# Binder design against a bacterial carrier domain-containing protein

The target was a carrier domain-containing protein from Bacteria.

Target sequence: MGADDRELAAMILGFLRNELALDVAQIGEHSALVTTGILDSAGLVRLAALLERRLRIRIPDRDINAENFDTIRRIQTYVKHRAPG

Starting minibinder: SPASAAEVLALFVRLFGSDRPPSERERRELERLLRALSPEQWDELFERAAAASRELRRYFVVFVGNLILMEDPALLALFDRHFDDDDDDADDDQ

In silico complex, binder last:
């Protein structure tokens, strides 16, 4: 469980750094990404697509929102519940 | 005069169909046009967007859905009616 969470966090931070050209040194597990404007709607869609590809899950369009994506911790929790059966 | 639902969707397609994300100025203009729509025009816009390509629909749902949640519960209910993807199957927590 911790290893999967660490891998997902690294994936998300890598996305922020590499795809969005962000300085991620200050971004922790509870840092707000959506409500702070770090991730706009286009960034959310791109991150969701990455997660779908890397984790082989489906993310319904309406789940791509701040409730589920505002922090790395929220994304970790969300993805855990979407794991393929 | 205000833009029609079809014109607003066409603008949306142009902005989100390009290789670059929309600028902040472009996003604000789109938000302004969306806020000016009547309830009937919103219903038409949702119907057209729901029939669009999967990728465009996803950008639309994410952009508009987050906007709707902040402003109008009645409009959110209309939005949910058009973009419900049968997650009701999850009512059974087996």
């Amino acid at each position: 469980m911790g290893a999967d969470d660490r891998e997902l966090a690294a994936m998300i931070l890598g996305f922020l750094r590499n795809e969005l050209a962000l300085d991620v040194a200050q971004i922790g597990e509870h840092s707000a990404l959506v409500t702070t404007g770090i991730l706009d709607s286009a960034g959310l869609v791109r991150l969701a697509a990455l997660l779908e590809r890397r984790l082989r899950i489906r993310i319904p369009d309406r789940d791509i929102n701040a409730e589920n994506f505002d922090t790395i911790r929220r994304i970790q929790t969300y993805v855990k519940h979407r794991a393929p059966g | 005069s205000p833009a029609s639902a079809a014109e607003v969707l066409a603008l949306f397609v142009r902005l989100f169909g390009s290789d670059r994300p929309p600028s902040e100025r472009e996003r604000r203009e789109l938000e302004r046009l969306l806020r000016a729509l009547s309830p009937e025009q919103w219903d038409e816009l949702f119907e057209r967007a729901a029939a669009a390509s999967r990728e465009l629909r996803r950008y639309f749902v994410v952009f508009v859905g987050n906007l709707i949640l902040m402003e109008d519960p009645a409009l959110l209910a209309l939005f949910d009616r058009h973009f419900d993807d049968d997650d009701d199957d999850a009512d059974d927590d087996q």

All structures and binding outcomes here were predicted by computation, and none was measured.

## Round 1

The binder received p.Arg54Gln and p.Arg58Met in helix 4. Its Arg54 had grazed target Glu52. Its Arg58 had packed against target Val45, Asp61 and Ile64, formed salt bridges with Glu52 and Asp61, and hydrogen-bonded to the Ile59 backbone.

The predicted call was sharply reduced binding, with no reliable pose. Methionine keeps a long hydrophobic chain but cannot pair with acids, a likely cost, although p.Arg54Gln also removed a positive charge.

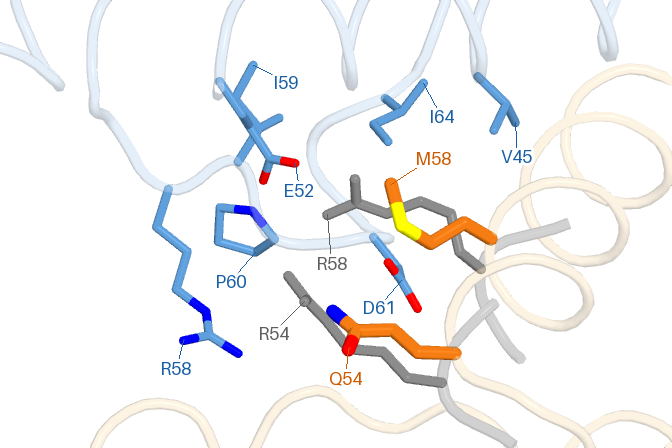
Binder p.Arg58Met and p.Arg54Gln near target Glu52, Ile59 and Asp61, with old side chains gray, new ones orange and target residues blue. Here and below, any dashes link polar atoms that lie close in one sampled model; the text follows the consensus of the predictions, so the two can differ.

## Round 2

This round paired p.Arg27Tyr in helix 2 with p.Asp84Ala in a loop. Binder Arg27 had made no steady target contact, and Asp84 had only brushed target Arg62.

When these went into the binder, predicted affinity rose, making this the running best. Tyr27 packed against target Asp40 and Ser41 and hydrogen-bonded to Asp40 and the backbone of Ser41 and Ala42, while Ala84 made no steady contact. Binder Asp88 gained a salt bridge to target Arg58, and binder Arg57 lost one to target Asp61. The tyrosine's ring and hydroxyl plausibly supplied a new anchor, though it was not tested alone.

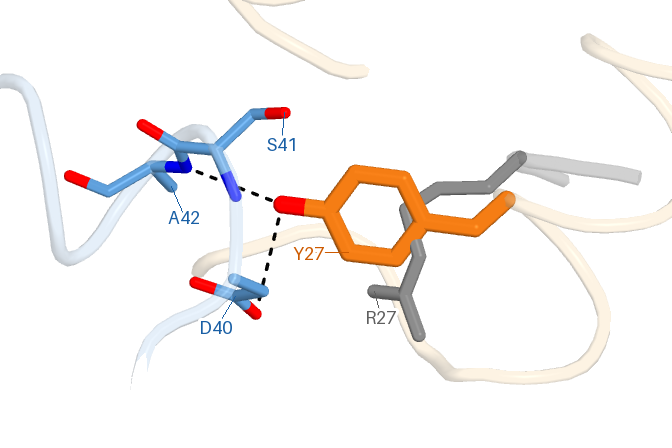
Binder p.Arg27Tyr beside target Asp40, Ser41 and Ala42.

## Round 3

Next came p.Tyr27Asn and p.Tyr59Phe. Binder Tyr27 had held target Asp40, Ser41 and Ala42, and Tyr59, in helix 4, had rested on target Ala42 and Val45.

With these included, the binder was predicted to fall far short of the running best. Phe59 kept the packing, but Asn27 hardly reached Asp40, probably being too short. Binder Asn66 also left target Asn65, and the positively charged Arg58 residues of the two chains drew close.

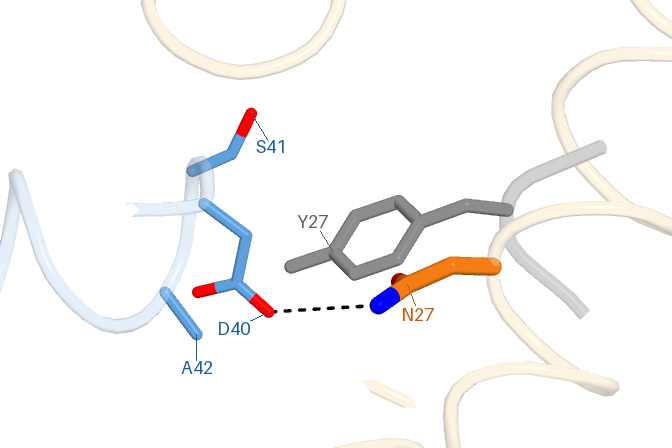
Binder p.Tyr27Asn beside target Asp40, Ser41 and Ala42.

## Round 4

The mutations were p.Leu69Glu in helix 4 and p.Leu75Ala in helix 5. Neither binder leucine had touched the target steadily.

Introducing them brought a steep decline in predicted binding. Glu69 skimmed target Asn65 and Ala66, and Ala75 stayed clear. Binder Asn66 and Asp88 lost their contacts, and the two Arg58 residues again approached. A charge in place of Leu69 may have unsettled the main binding helix.

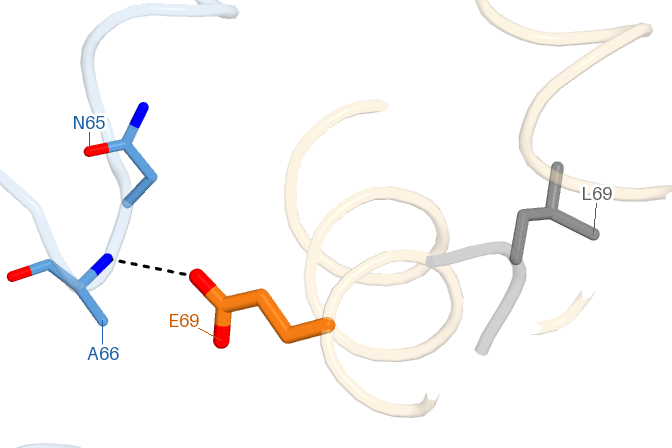
Binder p.Leu69Glu near target Asn65 and Ala66, with the old binder laid onto the new pose.

## Round 5

This variant carried p.Pro21Gln in a loop and p.Asp88Gln in helix 6. Binder Pro21 had lightly touched target Asp40, Ala42 and Arg46, while Asp88 had packed and paired with target Arg58.

It showed poorer predicted binding. Gln21 only grazed target Leu20 and Asp40, and Gln88 had no steady contact. A looser loop, the missing charge pair or both could have contributed.

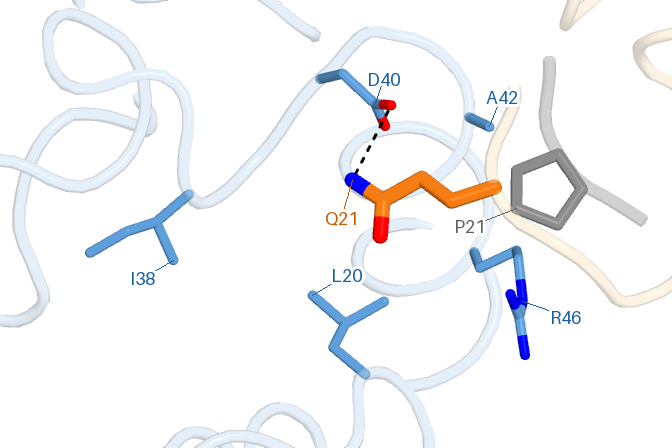
Binder p.Pro21Gln near target Leu20, Asp40, Ala42 and Arg46.

## Round 6

The round looked at p.Phe79Pro in helix 5 and p.Asp89Lys in helix 6. Binder Phe79 had leaned on target Arg62, and Asp89 had lacked a steady partner.

The prediction was greatly reduced binding, and no dependable complex emerged. Proline may have broken helix 5, and the lysine may have been unwelcome near target Arg58.

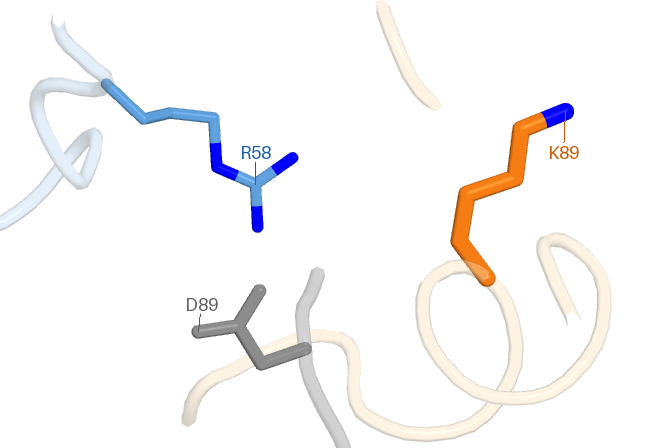
Binder p.Asp89Lys near target Arg58, with the variant laid onto the earlier design's pose.

## Round 7

Here p.Leu76Phe, p.Asp86Phe and p.Asp92Arg came together. Binder Leu76, in helix 5, had made no steady contact. Asp86, in helix 6, had sat near the like-charged target Asp61, and Asp92, in the tail, had brushed target Arg58.

With these in the binder, predicted affinity fell steeply. None of the new side chains engaged the target. The contacts did not explain the drop, especially as a repulsive pairing had gone.

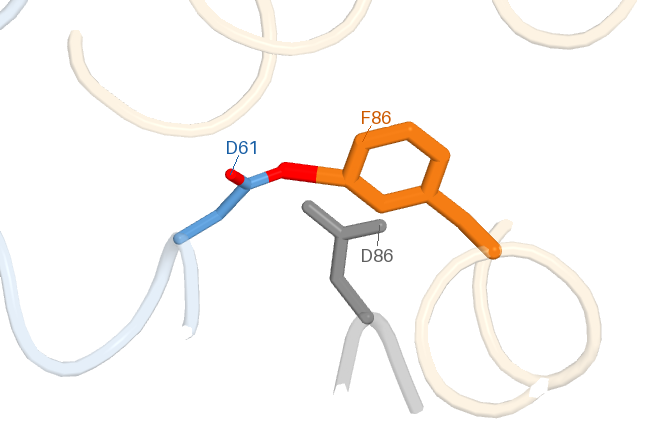
Binder p.Asp86Phe near target Asp61, with the old binder laid onto the new pose.

## Round 8

The binder took p.Tyr27Lys and, in helix 3, p.Asp43Glu. Its Tyr27 had gripped target Asp40 through Ala42, whereas Asp43 had no steady contact.

Carrying both, it was expected to underperform the running best. Lys27 formed a salt bridge with target Asp40, and Glu43 stayed off the interface. A charge pair apparently could not replace ring packing and backbone hydrogen bonds.

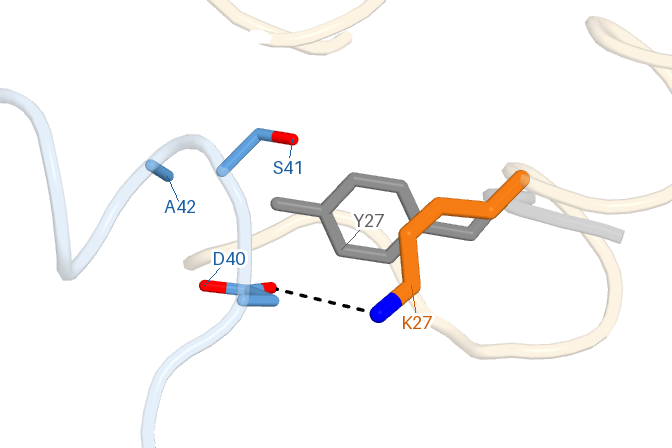
Binder p.Tyr27Lys beside target Asp40, Ser41 and Ala42.

## Round 9

Loop mutations p.Pro21Leu and p.Ser23Asp accompanied p.Tyr59Arg. Binder Pro21 had skimmed target Asp40, Ala42 and Arg46, Ser23 had no steady partner, and Tyr59 had covered target Ala42 and Val45.

Introducing them gave a large decline in predicted binding and left the pose uncertain. Arginine probably suited that hydrophobic patch poorly, with target Arg46 nearby, but the loop changes may have shared the cost.

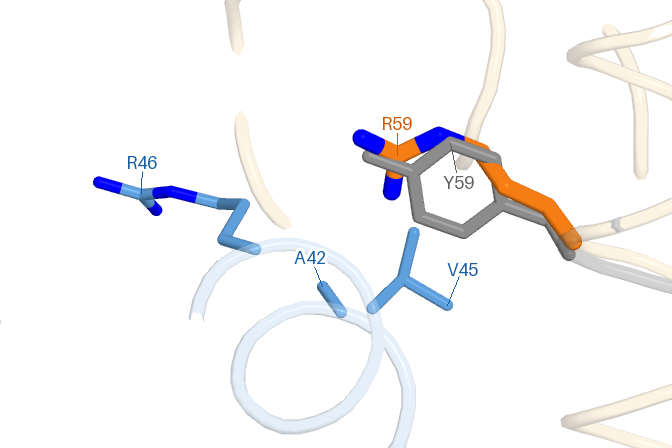
Binder p.Tyr59Arg near target Ala42, Val45 and Arg46, with the variant laid onto the earlier design's pose.

## Round 10

This round combined p.Ala3Pro, p.Tyr27Leu and p.Ala77Glu. Binder Tyr27 had hydrogen-bonded around target Asp40, while Ala3, near the N-terminus, and Ala77, in helix 5, had no steady contacts.

The variant showed much poorer predicted binding. Leu27 scarcely met target Asp40, Pro3 and Glu77 stayed clear, and binder Asp88 lost its salt bridge. Leucine's side chain cannot hydrogen-bond, which likely mattered at this polar site.

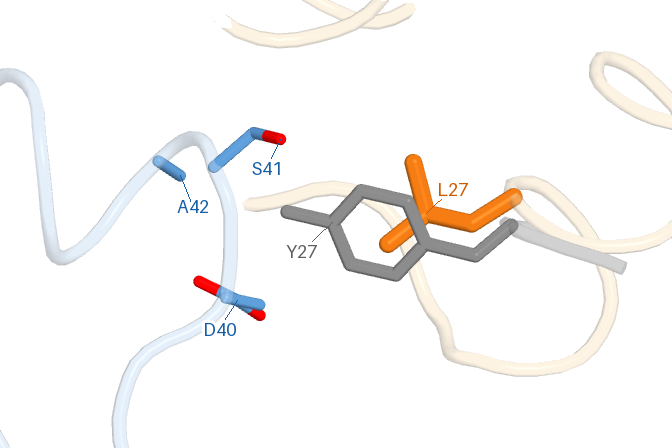
Binder p.Tyr27Leu beside target Asp40, Ser41 and Ala42.

## Round 11

The round looked at p.Arg58Ile, p.Phe63Asn and p.Asp80Pro. In helix 4, binder Arg58 had bridged target Glu52 and Asp61, and Phe63 had packed on target Ser41. Asp80, in helix 5, had paired with target Arg62.

The predicted call was heavily reduced binding, without a trustworthy pose. Each mutation removed a contacting side chain, and proline could also distort its helix, so no single cause stood out.

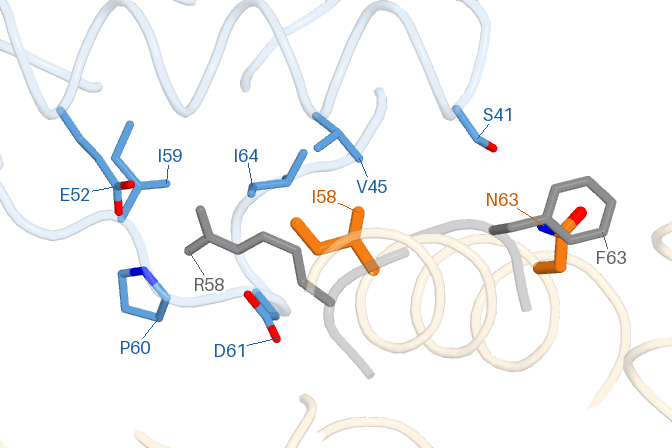
Binder p.Arg58Ile and p.Phe63Asn near target Ser41, Val45, Glu52 and Asp61.

## Round 12

Here p.Tyr27Leu joined p.Glu71Asp in a loop and p.His82Phe in helix 5. Of the old binder residues, only Tyr27 had steady contacts, at target Asp40, Ser41 and Ala42.

When these were put in, predicted affinity fell. Leu27 again just grazed Asp40, and Asp71 and Phe82 made no steady contact. Binder Asp88 lost its salt bridge, and the two Arg58 residues drew close. The tyrosine's loss was the likeliest cause, while the milder drop than in round 10 suggested that the companion mutations mattered too.

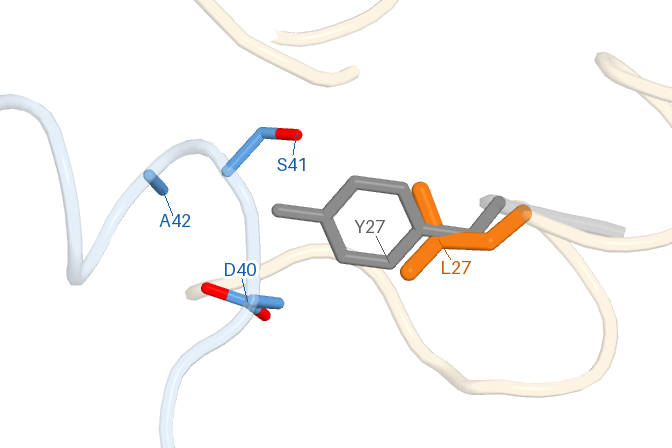
Binder p.Tyr27Leu with target Asp40, Ser41 and Ala42.

## Round 13

The mutations were p.Pro22Ala, p.Val62Thr and p.Asp92Glu. Binder Val62, in helix 4, had nestled among target Ser41, Leu44, Val45 and Ile64. Loop residue Pro22 had brushed target Asp40 and Ala42, and Asp92 had brushed target Arg58.

With these included, the binder was predicted to trail the running best by far, and its placement was unreliable. Threonine resembles valine in shape but would bury a hydroxyl in a largely hydrophobic pocket, a plausible though unisolated cause.

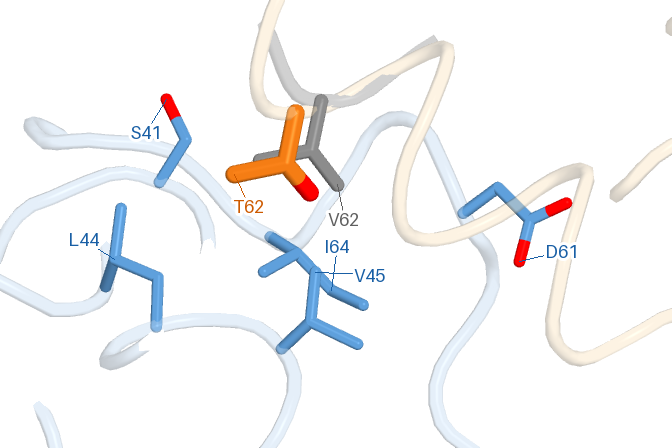
Binder p.Val62Thr among target Ser41, Leu44, Val45 and Ile64.

## Round 14

This round grouped p.Arg58Met, p.Phe79Ala and p.Asp88Ser. Binder Arg58 had paired with target Glu52 and Asp61, Phe79 had lain against target Arg62, and Asp88 had paired with target Arg58.

Introducing them caused a large decline in predicted binding, with no convincing pose. As in rounds 1 and 11, an uncharged residue at binder position 58 probably left the target's acids unmet, though other contacting residues changed too.

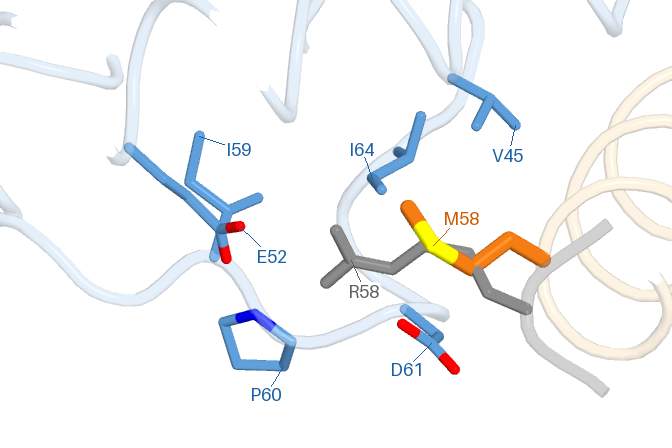
Binder p.Arg58Met near target Val45, Glu52, Asp61 and Ile64.

## Round 15

This variant combined p.Tyr59Arg and p.Ile68Gly in helix 4 with p.Leu76Glu in helix 5. Binder Tyr59 had packed on target Ala42 and Val45, and the other two had no steady contacts.

It showed far poorer predicted binding. In a different pose, Arg59 paired with target Glu52 and hydrogen-bonded to the Ile59 backbone but sat near positive target Arg58. Gly68 and Glu76 stayed clear. Losing the aromatic packing, perhaps along with weakened helices, may have displaced the binder.

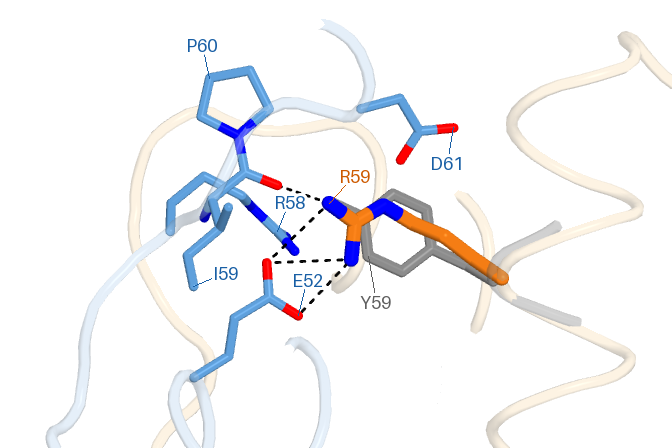
Binder p.Tyr59Arg near target Glu52, Arg58 and Ile59, with the old binder laid onto the new pose.

## Round 16

The round looked at p.Ala51Arg in helix 3, p.Leu67Phe in helix 4 and p.Leu75Ala in helix 5. Only binder Leu67 had a steady contact, with target Ser41.

The predicted call was enhanced binding, and this became the running best. Phe67 packed on target Val34 and Leu44 as well as Ser41, while Arg51 and Ala75 made no steady contact. The larger ring plausibly covered hydrophobic surface beyond leucine's reach, though it was not tested alone. Binder Asp88 lost its salt bridge, which was evidently dispensable here. The tolerance of p.Leu75Ala also pointed to p.Leu69Glu as the likelier problem in round 4.

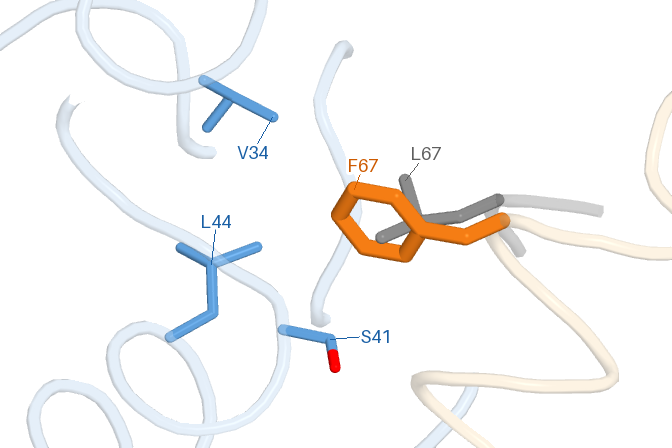
Binder p.Leu67Phe beside target Val34, Ser41 and Leu44.

## Round 17

Next were p.Tyr27Trp and p.Phe79Gln. In the running best, binder Tyr27 had packed on target Asp40 and hydrogen-bonded to it and the Ala42 backbone. Phe79 no longer had a steady contact.

With these in the binder, predicted affinity dropped sharply and no firm pose remained. Tryptophan is bulkier and lacks the hydroxyl, so it may have fitted poorly. Replacing Phe79 might also have disturbed the binder's own packing.

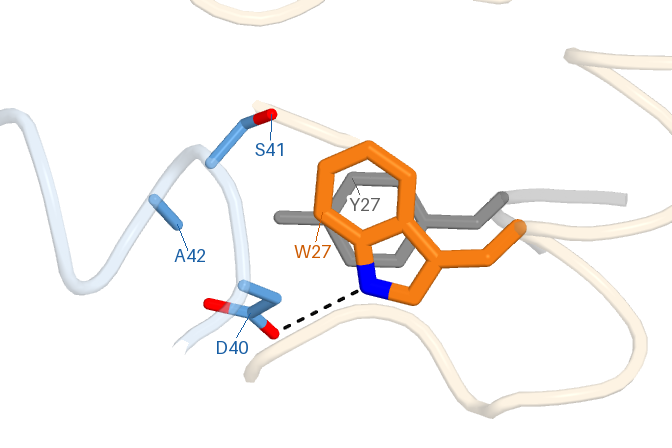
Binder p.Tyr27Trp beside target Asp40, Ser41 and Ala42.

## Round 18

The binder received p.Leu15Val in helix 1 and p.Met70Lys in helix 4. Neither old residue had touched the target steadily.

With both included, it was predicted to outbind the running best, which it replaced. Neither Val15 nor Lys70 made a steady contact, but binder Pro22 now packed on target Ala42. A small shift within the binder may have helped, though the contacts did not show how.

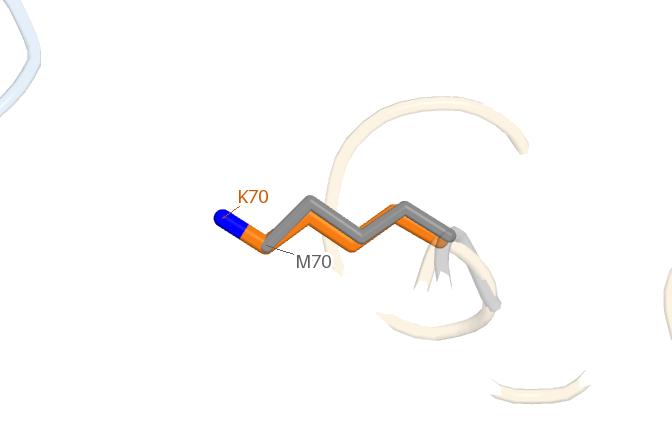
Binder p.Met70Lys, with no target residue close enough to be drawn.

## The best design

The round 18 design was the overall best, with a confidently modelled interface and far better predicted binding than the start. It carried p.Leu15Val, p.Arg27Tyr, p.Ala51Arg, p.Leu67Phe, p.Met70Lys, p.Leu75Ala and p.Asp84Ala.

Final sequence: SPASAAEVLALFVRVFGSDRPPSEREYRELERLLRALSPEQWDELFERAARASRELRRYFVVFVGNFILKEDPAALALFDRHFADDDDDADDDQ

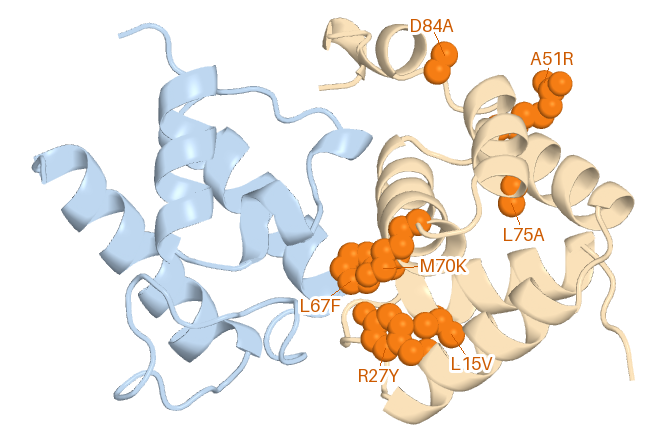
The whole final complex, with the target pale blue, the binder pale orange and side chains that differ from the start as orange spheres.

## What the target wants from a binder

The predictions favored an interface built on binder helix 4, although every mutation was tested alongside others. At position 58 they favored arginine, which could pair with target Glu52 and Asp61, hydrogen-bond to the Ile59 backbone and pack on Val45 and Ile64. Binder Arg54 added a salt bridge to target Asp61, and Asn66 hydrogen-bonded to the backbone of target Asp61 and Ile64.

The neighboring target surface favored hydrophobic side chains. An aromatic residue at binder position 59 covered target Ala42 and Val45, Val62 fitted against Ser41, Val45 and Ile64, and Phe67 reached Val34 and Leu44. Binder Val61 rested on target Asp61, Phe63 on Ser41, and Phe16 and Pro22 on Ala42.

At binder position 27, the predictions favored tyrosine, combining ring packing with hydrogen bonds to target Asp40 and the Ala42 backbone. Variants with asparagine, lysine, leucine or tryptophan there all fared worse. The predictions also disfavored variants that removed the charge at binder position 58, put charged or polar residues at 59, 62, 63 or 69, or placed proline in helix 5.